Student: The target is a lactococcin 972 family bacteriocin from Streptomycetaceae. Its site mixes aromatic and aliphatic side chains with polar and charged ones across strands and loops, so a binder must cover greasy patches without stranding groups that need hydrogen bonds. Ours is a nanobody, numbered sequentially rather than by an antibody scheme.

Target: MAAASLAGISVVGISGTAHAGTTGSVSISVPGCIGHLNLAPNWAYGHLDSYTTTCWLTVFDRNDQTGKVSSQTISYGPGGSGDTGQFYHDSVVHAVAMAISNGSQSNDTAWYH

Starting nanobody: EVQLVESGGGLVQPGGSLRLSCAASGRISDIYIMGWYRQAPGKGRELVAGISSDGSATGYADSVKGRFTISRDNAKNTLYLQMNSLRPEDTAVYYCAFLQFDLGTDRVRAKRYWGQGTLVTVSS

This is the structural model for those sequences.
């Protein structure tokens, strides 16, 4: 709780529960690769399952107040899997998205708050 | 748009080494993944090695692990492939490719840019 506001004022997106984002999992695929964007109320991460080829996954975090985007890319060869680090998201300021690639093809998600 | 120019190909004996370079120019912001691909005669183009733009993630085809090293020099906008312990089956045209993501307001959109290729022949 930044600024210690108890009135639920959403200044620069600092209150977590008052601005809880979308929850769930969004899955996208390309041949040989499946990516999952896993959404909790105030954080998100990507999970990559690589089956038949080397696969790549990028999670993006966009700050809608500043326009800045941060990201992390991970990669696994056939049979590998793993997670990105966690990214903050909420219903107001921070949106997340994901893209995957098998080297030849790519797929992507919408932005989620 | 992004323009990519490969160099460094040539004829080499088995067990030899080559270093490929890929010089990038144009609008190179928002590049996220860079890679080397190869296409042998009668075969499709395959990913050989890839690297994220910040260098933190790399991936290699199993056939080149331990022999090839991908690297980048952001000051020169250049991608490299160091190829050691070359074998005849490494003979191919090698292409670099850059994957750009356009971070539009409603979704992420991928664009891939290719070079013209550089020939590597491994033969005694």
């Amino acid at each position: 709780m930044a600024a210690a506001s108890l009135a639920g004022i959403s200044v620069v997106g600092i209150s977590g529960t008052a601005h809880a984002g979308t929850t769930g999992s969004v899955s996208i695929s390309v041949p040989g690769c499946i990516g999952h964007l896993n959404l909790a109320p105030n954080w998100a991460y990507g999970h990559l399952d690589s089956y038949t080829t080397t696969c790549w996954l990028t999670v993006f975090d966009r700050n809608d107040q500043t326009g800045k985007v941060s990201s992390q890319t991970i990669s696994y060869g056939p049979g590998g899997s793993g997670d990105t680090g966690q990214f903050y998201h909420d219903s107001v300021v921070h949106a997340v998205a994901m893209a995957i690639s098998n080297g030849s093809q790519s797929n992507d998600t919408a932005w989620y708050h | 748009e992004v323009q990519l120019v490969e160099s460094g190909g040539g004829l080499v004996q088995p067990g030899g080494s080559l270093r490929l370079s890929c010089a990038a120019s144009g609008r190179i912001s928002d590049i996220y993944i860079m890679g080397w691909y190869r296409q042998a005669p009668g075969k499709g183009r395959e990913l050989v090695a890839g690297i994220s733009s910040d260098g933190s993630a790399t991936g290699y085809a199993d056939s080149v692990k331990g022999r090839f090293t991908i690297s980048r020099d952001n000051a020169k906008n250049t991608l490299y492939l160091q190829m050691n312990s070359l074998r005849p089956e490494d003979t191919a045209v090698y292409y670099c490719a850059f994957l750009q993501f356009d971070l539009g307001t409603d979704r992420v959109r991928a664009k891939r840019y290719w070079g013209q290729g550089t020939l590597v022949t491994v033969s005694s």

How do they meet?

Tutor: The structures and binding changes all come from computation, not measurement. The binder's CDR1 and CDR2 lie against target Trp56, Phe60, Thr73 and Ile74. CDR3 also covers target Phe60 and follows the target's stretch from Asp108 to Trp111.

Student: The first candidate is Ile51→Leu/Gly104→Ser. Ile51 in CDR2 grazes target Trp56, and Gly104 in CDR3 has a backbone hydrogen bond to target Trp111.

Tutor: Predicted binding is about the same, so the starting design stays. Leu51 remains peripheral, while Ser104 has no lasting contact, suggesting that the lost bond contributes little.

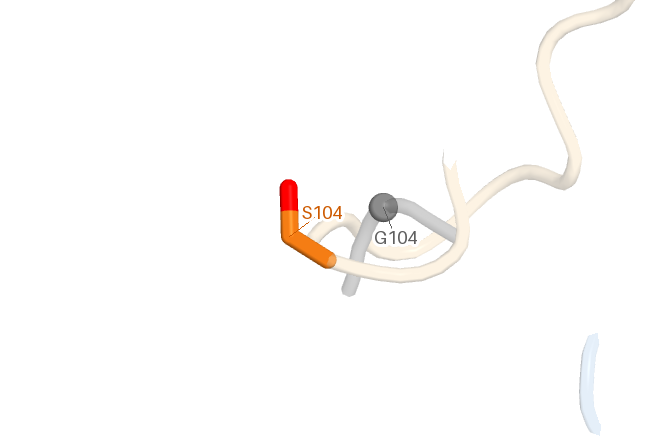
Gly104→Ser has no target residue near enough to draw; close-ups show old side chains in gray, new ones in orange and target residues in blue. Each close-up shows one of several predicted models, with close polar atoms joined by dashes; a bond that most other predictions lack is treated as absent in the text.

Student: What about Ala57→Leu/Asp106→Lys? Ala57 in CDR2 rests on target Ile74, and Asp106 in CDR3 brushes target Ala110 and Trp111.

Tutor: The pair is expected to hurt. No reliable pose emerges, so neither the added bulk nor the charge reversal can be singled out.

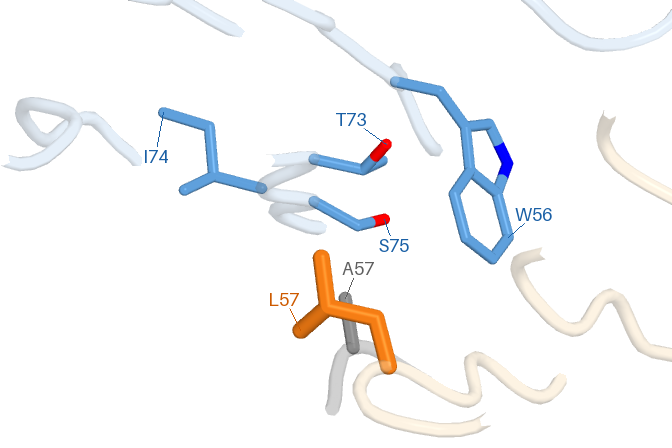
Ala57→Leu beside target Trp56, Thr73, Ile74 and Ser75.

Student: And Ser52→Phe/Leu103→Phe? Ser52 in CDR2 meets target Thr73, while Leu103 in CDR3 sits against target Phe60, Val69 and Trp111.

Tutor: Computed binding goes down. Both rings keep the old partners. Binder Ala57 gains a backbone hydrogen bond to target Trp56, but binder Tyr32 leaves target Phe60, so the extra bulk may shift the fit.

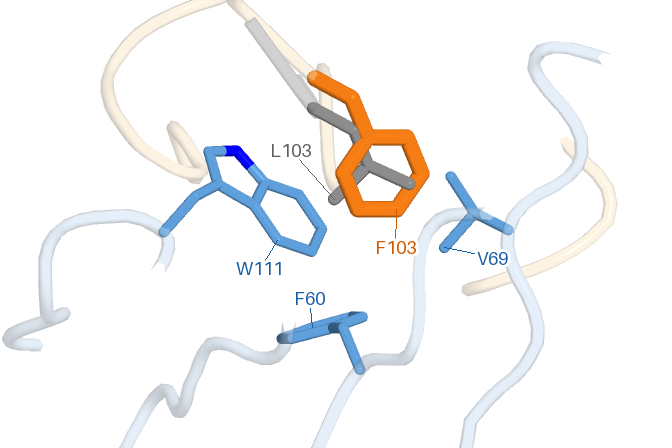
Leu103→Phe with target Phe60, Val69 and Trp111.

Student: What does Ser52→Phe do alone, next to target Thr73?

Tutor: It is predicted to bind far worse than the start, with no dependable pose. A ring probably crowds this spot, though that doesn't explain why the double swap suffers less.

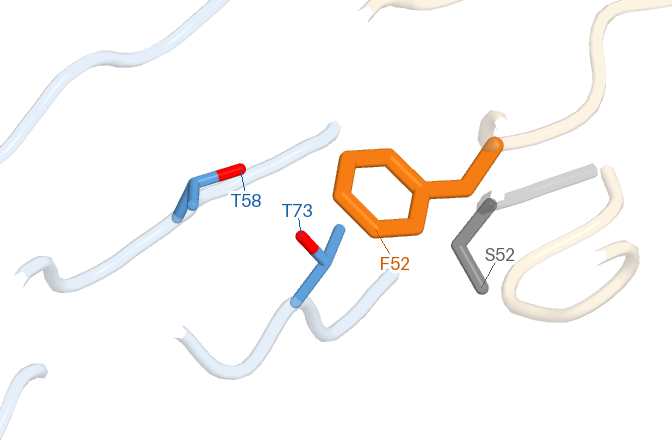
Ser52→Phe near target Thr58 and Thr73.

Student: Val108 in CDR3 nestles against target Phe60, Asp108 and Trp111. How does Val108→Tyr fare?

Tutor: The calculation strongly disfavors it and cannot place the binder confidently. A space that suits compact valine is probably too tight for a phenol ring.

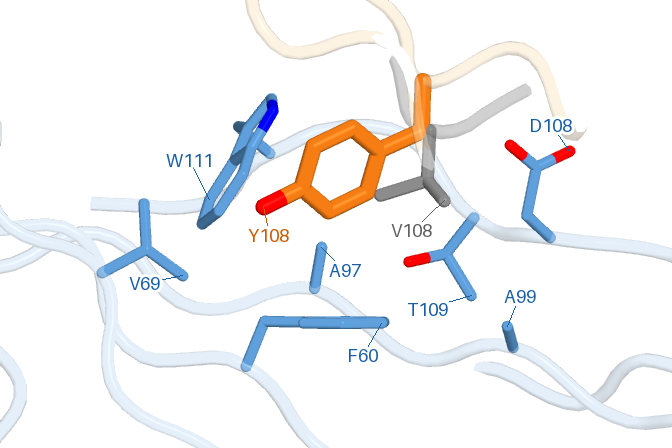
Val108→Tyr among target residues including Phe60, Asp108 and Trp111.

Student: Ile33 in CDR1 touches target Trp56 and Thr73. What happens with Ile33→Asn?

Tutor: Predicted binding is far weaker, and the pose is uncertain. A polar amide likely pays to shed water while covering the tryptophan less well than a hydrocarbon does.

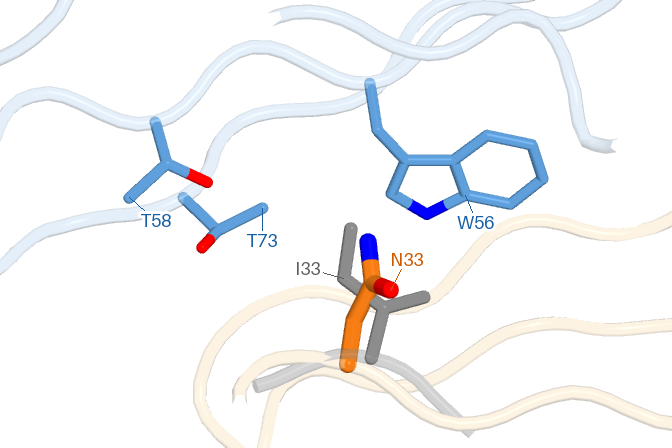
Ile33→Asn beside target Trp56, Thr58 and Thr73.

Student: How about Leu99→Arg/Asp106→Leu in CDR3? Leu99 skims target Ser101, and Asp106 skims target Ala110 and Trp111.

Tutor: Computed binding falls sharply, leaving no trustworthy pose. Arginine may be hard to accommodate there, but either swap could be responsible.

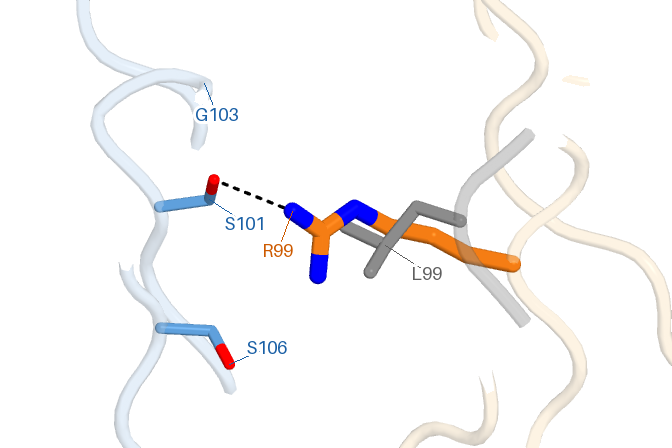
Leu99→Arg near target Ser101, Gly103 and Ser106.

Student: Take Ile33→Phe/Gly59→Asp. Ile33 lies on target Trp56 and Thr73, while Gly59 in CDR2 just reaches target Thr54, Trp56 and Ser75.

Tutor: This candidate is expected to hurt greatly. Without a settled pose, crowding by the ring and burial of the carboxylate are both only possibilities.

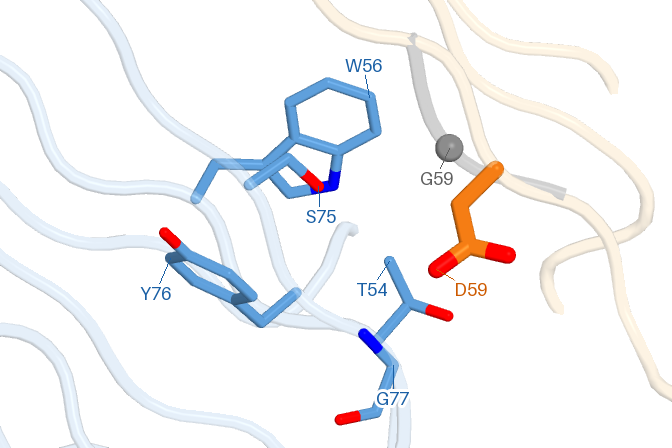
Gly59→Asp with nearby target residues including Thr54, Trp56 and Ser75.

Student: And Ser52→Gln/Arg107→Ser? Ser52 touches target Thr73. Arg107 in CDR3 lies along target Asp108 and Thr109, forming a salt bridge with that aspartate and a hydrogen bond to its backbone.

Tutor: It is predicted to bind much worse, with no clear placement. Either enlarging residue 52 or removing the salt bridge could account for that.

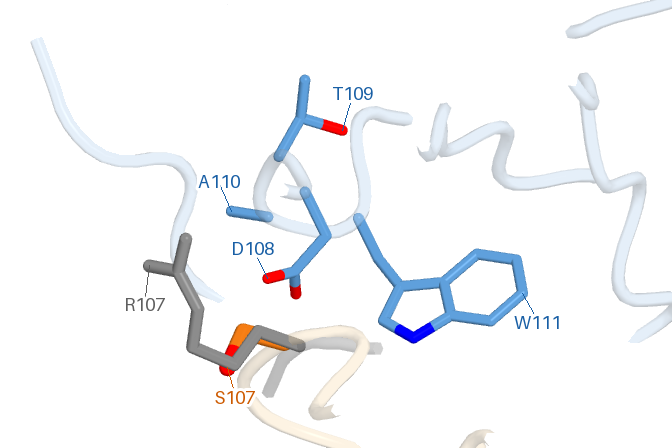
Arg107→Ser beside target Asp108, Thr109, Ala110 and Trp111.

Student: What about Arg107→Ser/Arg112→Asp? Arg107 pairs with target Asp108, and Arg112, also in CDR3, hydrogen-bonds to the backbone of target Gly103.

Tutor: Computed binding holds about level, so the start remains the best design so far. Both new residues make only glancing contact, while binder Ile31 replaces Tyr32 on target Phe60 and reaches target Ser71. The arginines appear dispensable, which casts suspicion on Gln52 in the previous candidate.

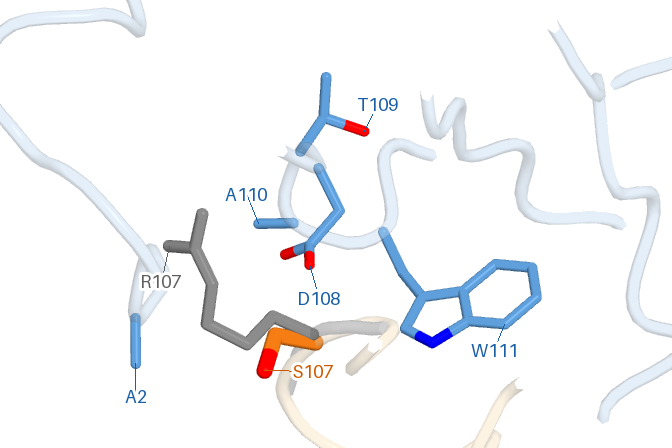
Arg107→Ser with target Ala2 and Asp108 through Trp111.

Student: Thr105 in CDR3 makes a backbone hydrogen bond to target Arg62. What does Thr105→Arg do?

Tutor: It is expected to help, and becomes the best design so far. Arg105 keeps that bond, and binder Asp106 gains a backbone-to-backbone hydrogen bond with target Trp111. Binder Ile31 settles on target Phe60 and Ser71 as Tyr32 withdraws. The new side chain has no evident partner, so the benefit may come through loop shape.

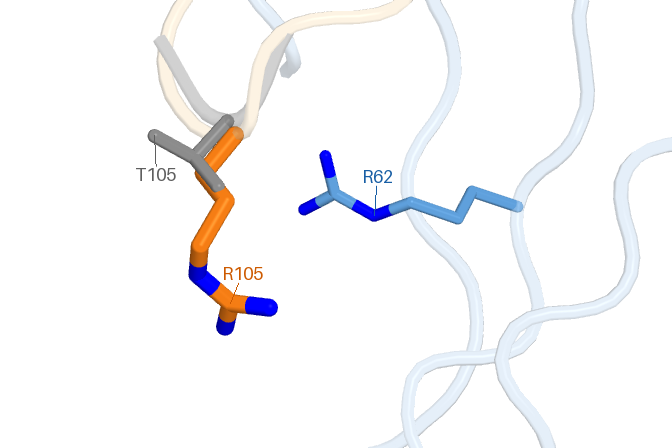
Thr105→Arg next to target Arg62.

Student: With Arg105 kept, what about Ile31→Val, at the CDR1 position now touching target Phe60 and Ser71?

Tutor: Predicted binding is weaker. Val31 loses those contacts, and CDR3 loses backbone pairing with target Thr109 and Trp111. Valine may be too short to brace this arrangement.

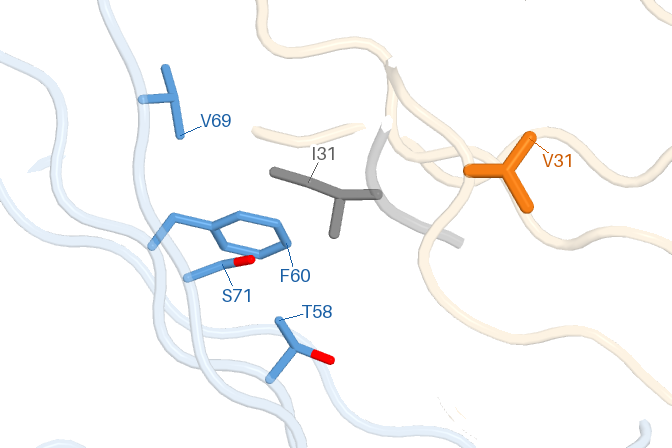
Ile31→Val near target Thr58, Phe60, Val69 and Ser71.

Student: And Leu103→Tyr, where leucine meets target Phe60, Val69 and Trp111?

Tutor: The calculation disfavors it. Tyr103 keeps those partners, but CDR1 rearranges: Tyr32 returns to target Phe60, Ile31 disengages, and Ile33 leaves target Thr73. As with phenylalanine here, a ring seems to add bulk without finding new partners.

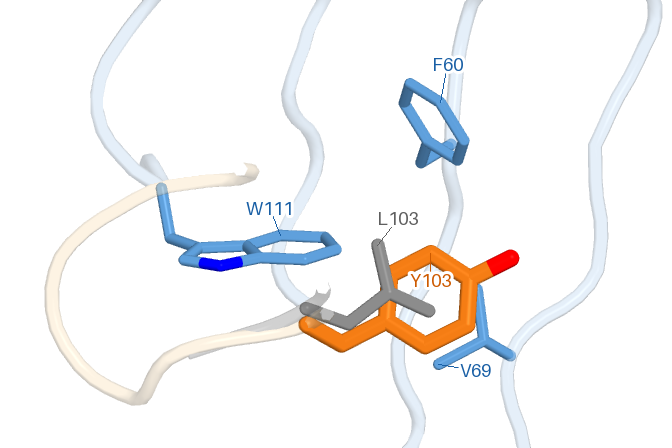
Leu103→Tyr with target Phe60, Val69 and Trp111.

Student: Consider Tyr32→Phe/Ala110→Thr. In the best design so far, Tyr32 in CDR1 has no stable contact, and Ala110 in CDR3 has a backbone hydrogen bond to target Asp108.

Tutor: Computed binding goes up, and both swaps are carried forward. Phe32 tucks against target Trp56, Leu57, Thr73, Ala99, Ile100 and Ser101, while Thr110 hydrogen-bonds to target Ser106. Binder Phe101 gains target Thr58, although binder Ile31 loses its contacts. Dropping the hydroxyl plausibly lets the ring enter a largely nonpolar patch, but neither swap is isolated.

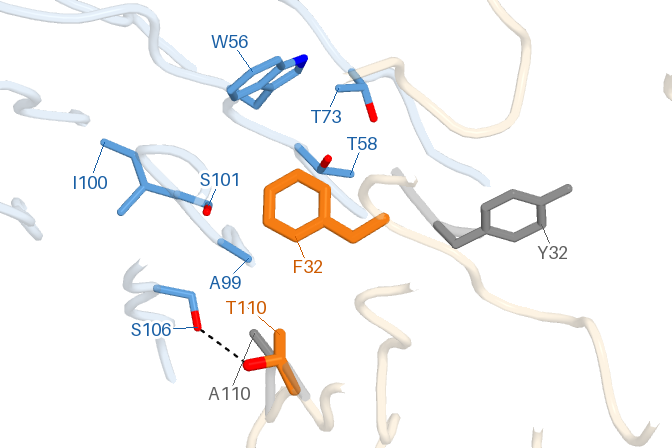
Tyr32→Phe/Ala110→Thr with target residues including Trp56, Ala99, Ile100 and Ser106.

Student: What of Ala57→Leu/Arg112→Lys? Ala57 now touches target Ser75 and has a backbone hydrogen bond to target Trp56. Arg112 bonds to the backbones of target Gly103 and Ser104.

Tutor: Predicted binding is stronger, making this the best design so far. Binder Leu57 keeps the bond and spans target Thr73, Ile74 and Ser75, while Lys112 retains the bond to target Ser104. Leucine's wider coverage may help, though lysine could contribute. The earlier loss with this leucine may reflect the accompanying Lys106 or different surroundings.

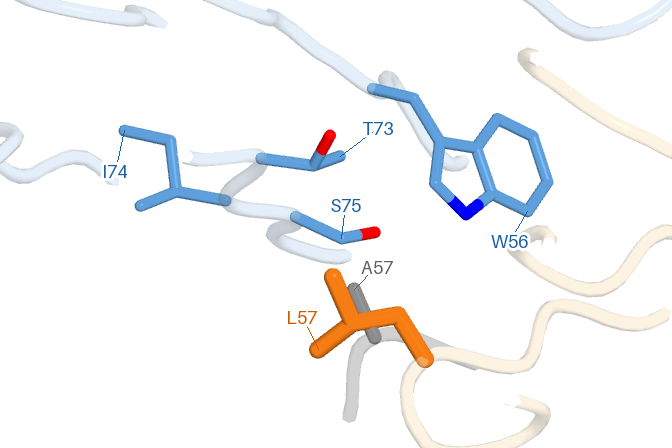
Ala57→Leu beside target Trp56, Thr73, Ile74 and Ser75.

Student: How does Phe101→Tyr/Lys111→Tyr fare in CDR3? Phe101 covers target Thr58, Phe60 and Ala99, while Lys111 has no regular partner.

Tutor: It is predicted to bind far worse. Tyr101 hydrogen-bonds to target Thr58 and keeps the other two contacts, while Tyr111 finds no partner. The contacts don't explain the drop. Burying the hydroxyl may cost more than its bond repays, or Tyr111 may disturb the loop.

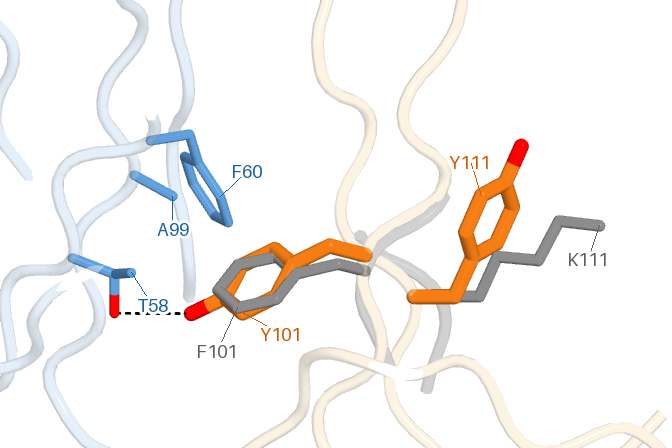
Phe101→Tyr/Lys111→Tyr with target Thr58, Phe60 and Ala99.

Student: And Ile33→Val, where isoleucine still rests on target Trp56?

Tutor: That swap is expected to hurt. Val33 still reaches the tryptophan, but with one carbon fewer it probably covers the ring less fully.

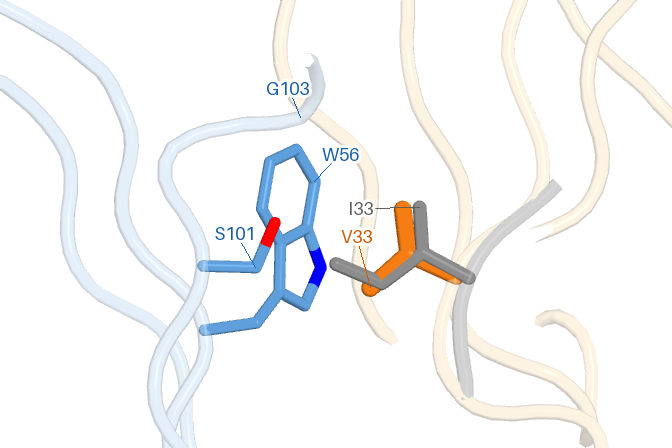
Ile33→Val near target Trp56, Ser101 and Gly103.

Student: Which design comes out best overall?

Tutor: The one carrying Tyr32→Phe/Ala57→Leu/Thr105→Arg/Ala110→Thr/Arg112→Lys. It is predicted to bind far better than the start, with moderate confidence in the modelled interface.

Final nanobody: EVQLVESGGGLVQPGGSLRLSCAASGRISDIFIMGWYRQAPGKGRELVAGISSDGSLTGYADSVKGRFTISRDNAKNTLYLQMNSLRPEDTAVYYCAFLQFDLGRDRVRTKKYWGQGTLVTVSS

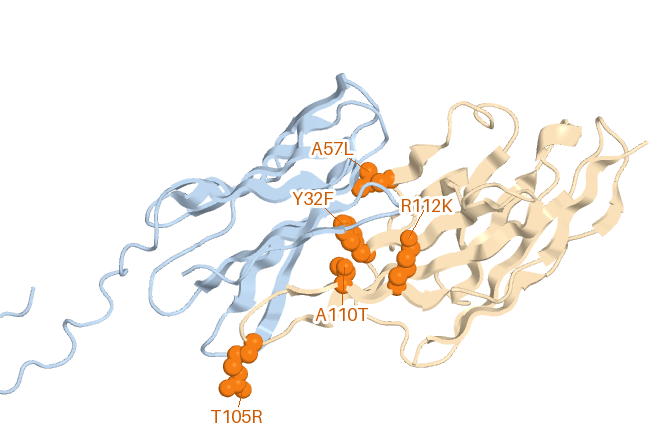
The whole final complex, with the target pale blue, the binder pale orange and side chains that differ from the start as orange spheres.

Student: So what does this target want from a binder?

Tutor: The predictions favor closely fitted nonpolar side chains around target Trp56 and Phe60. Binder Phe32 and Ile33 cover the tryptophan, and binder Phe101, Leu103 and Val108 surround the phenylalanine. Binder Leu57 extends the cover along target Thr73 to Ser75.

Around that core, they favor a CDR3 that carries Arg105 and makes backbone hydrogen bonds to target Arg62, Thr109 and Trp111, with polar Thr110 and Lys112 reaching target Ser106 and Ser104. The salt bridge to target Asp108 seems less essential.

They argue against a shorter or polar residue at binder position 33, bulk at 52 and 108, and rings at 103. Tyrosine at 101 is also suspect, although that evidence comes only from a paired swap.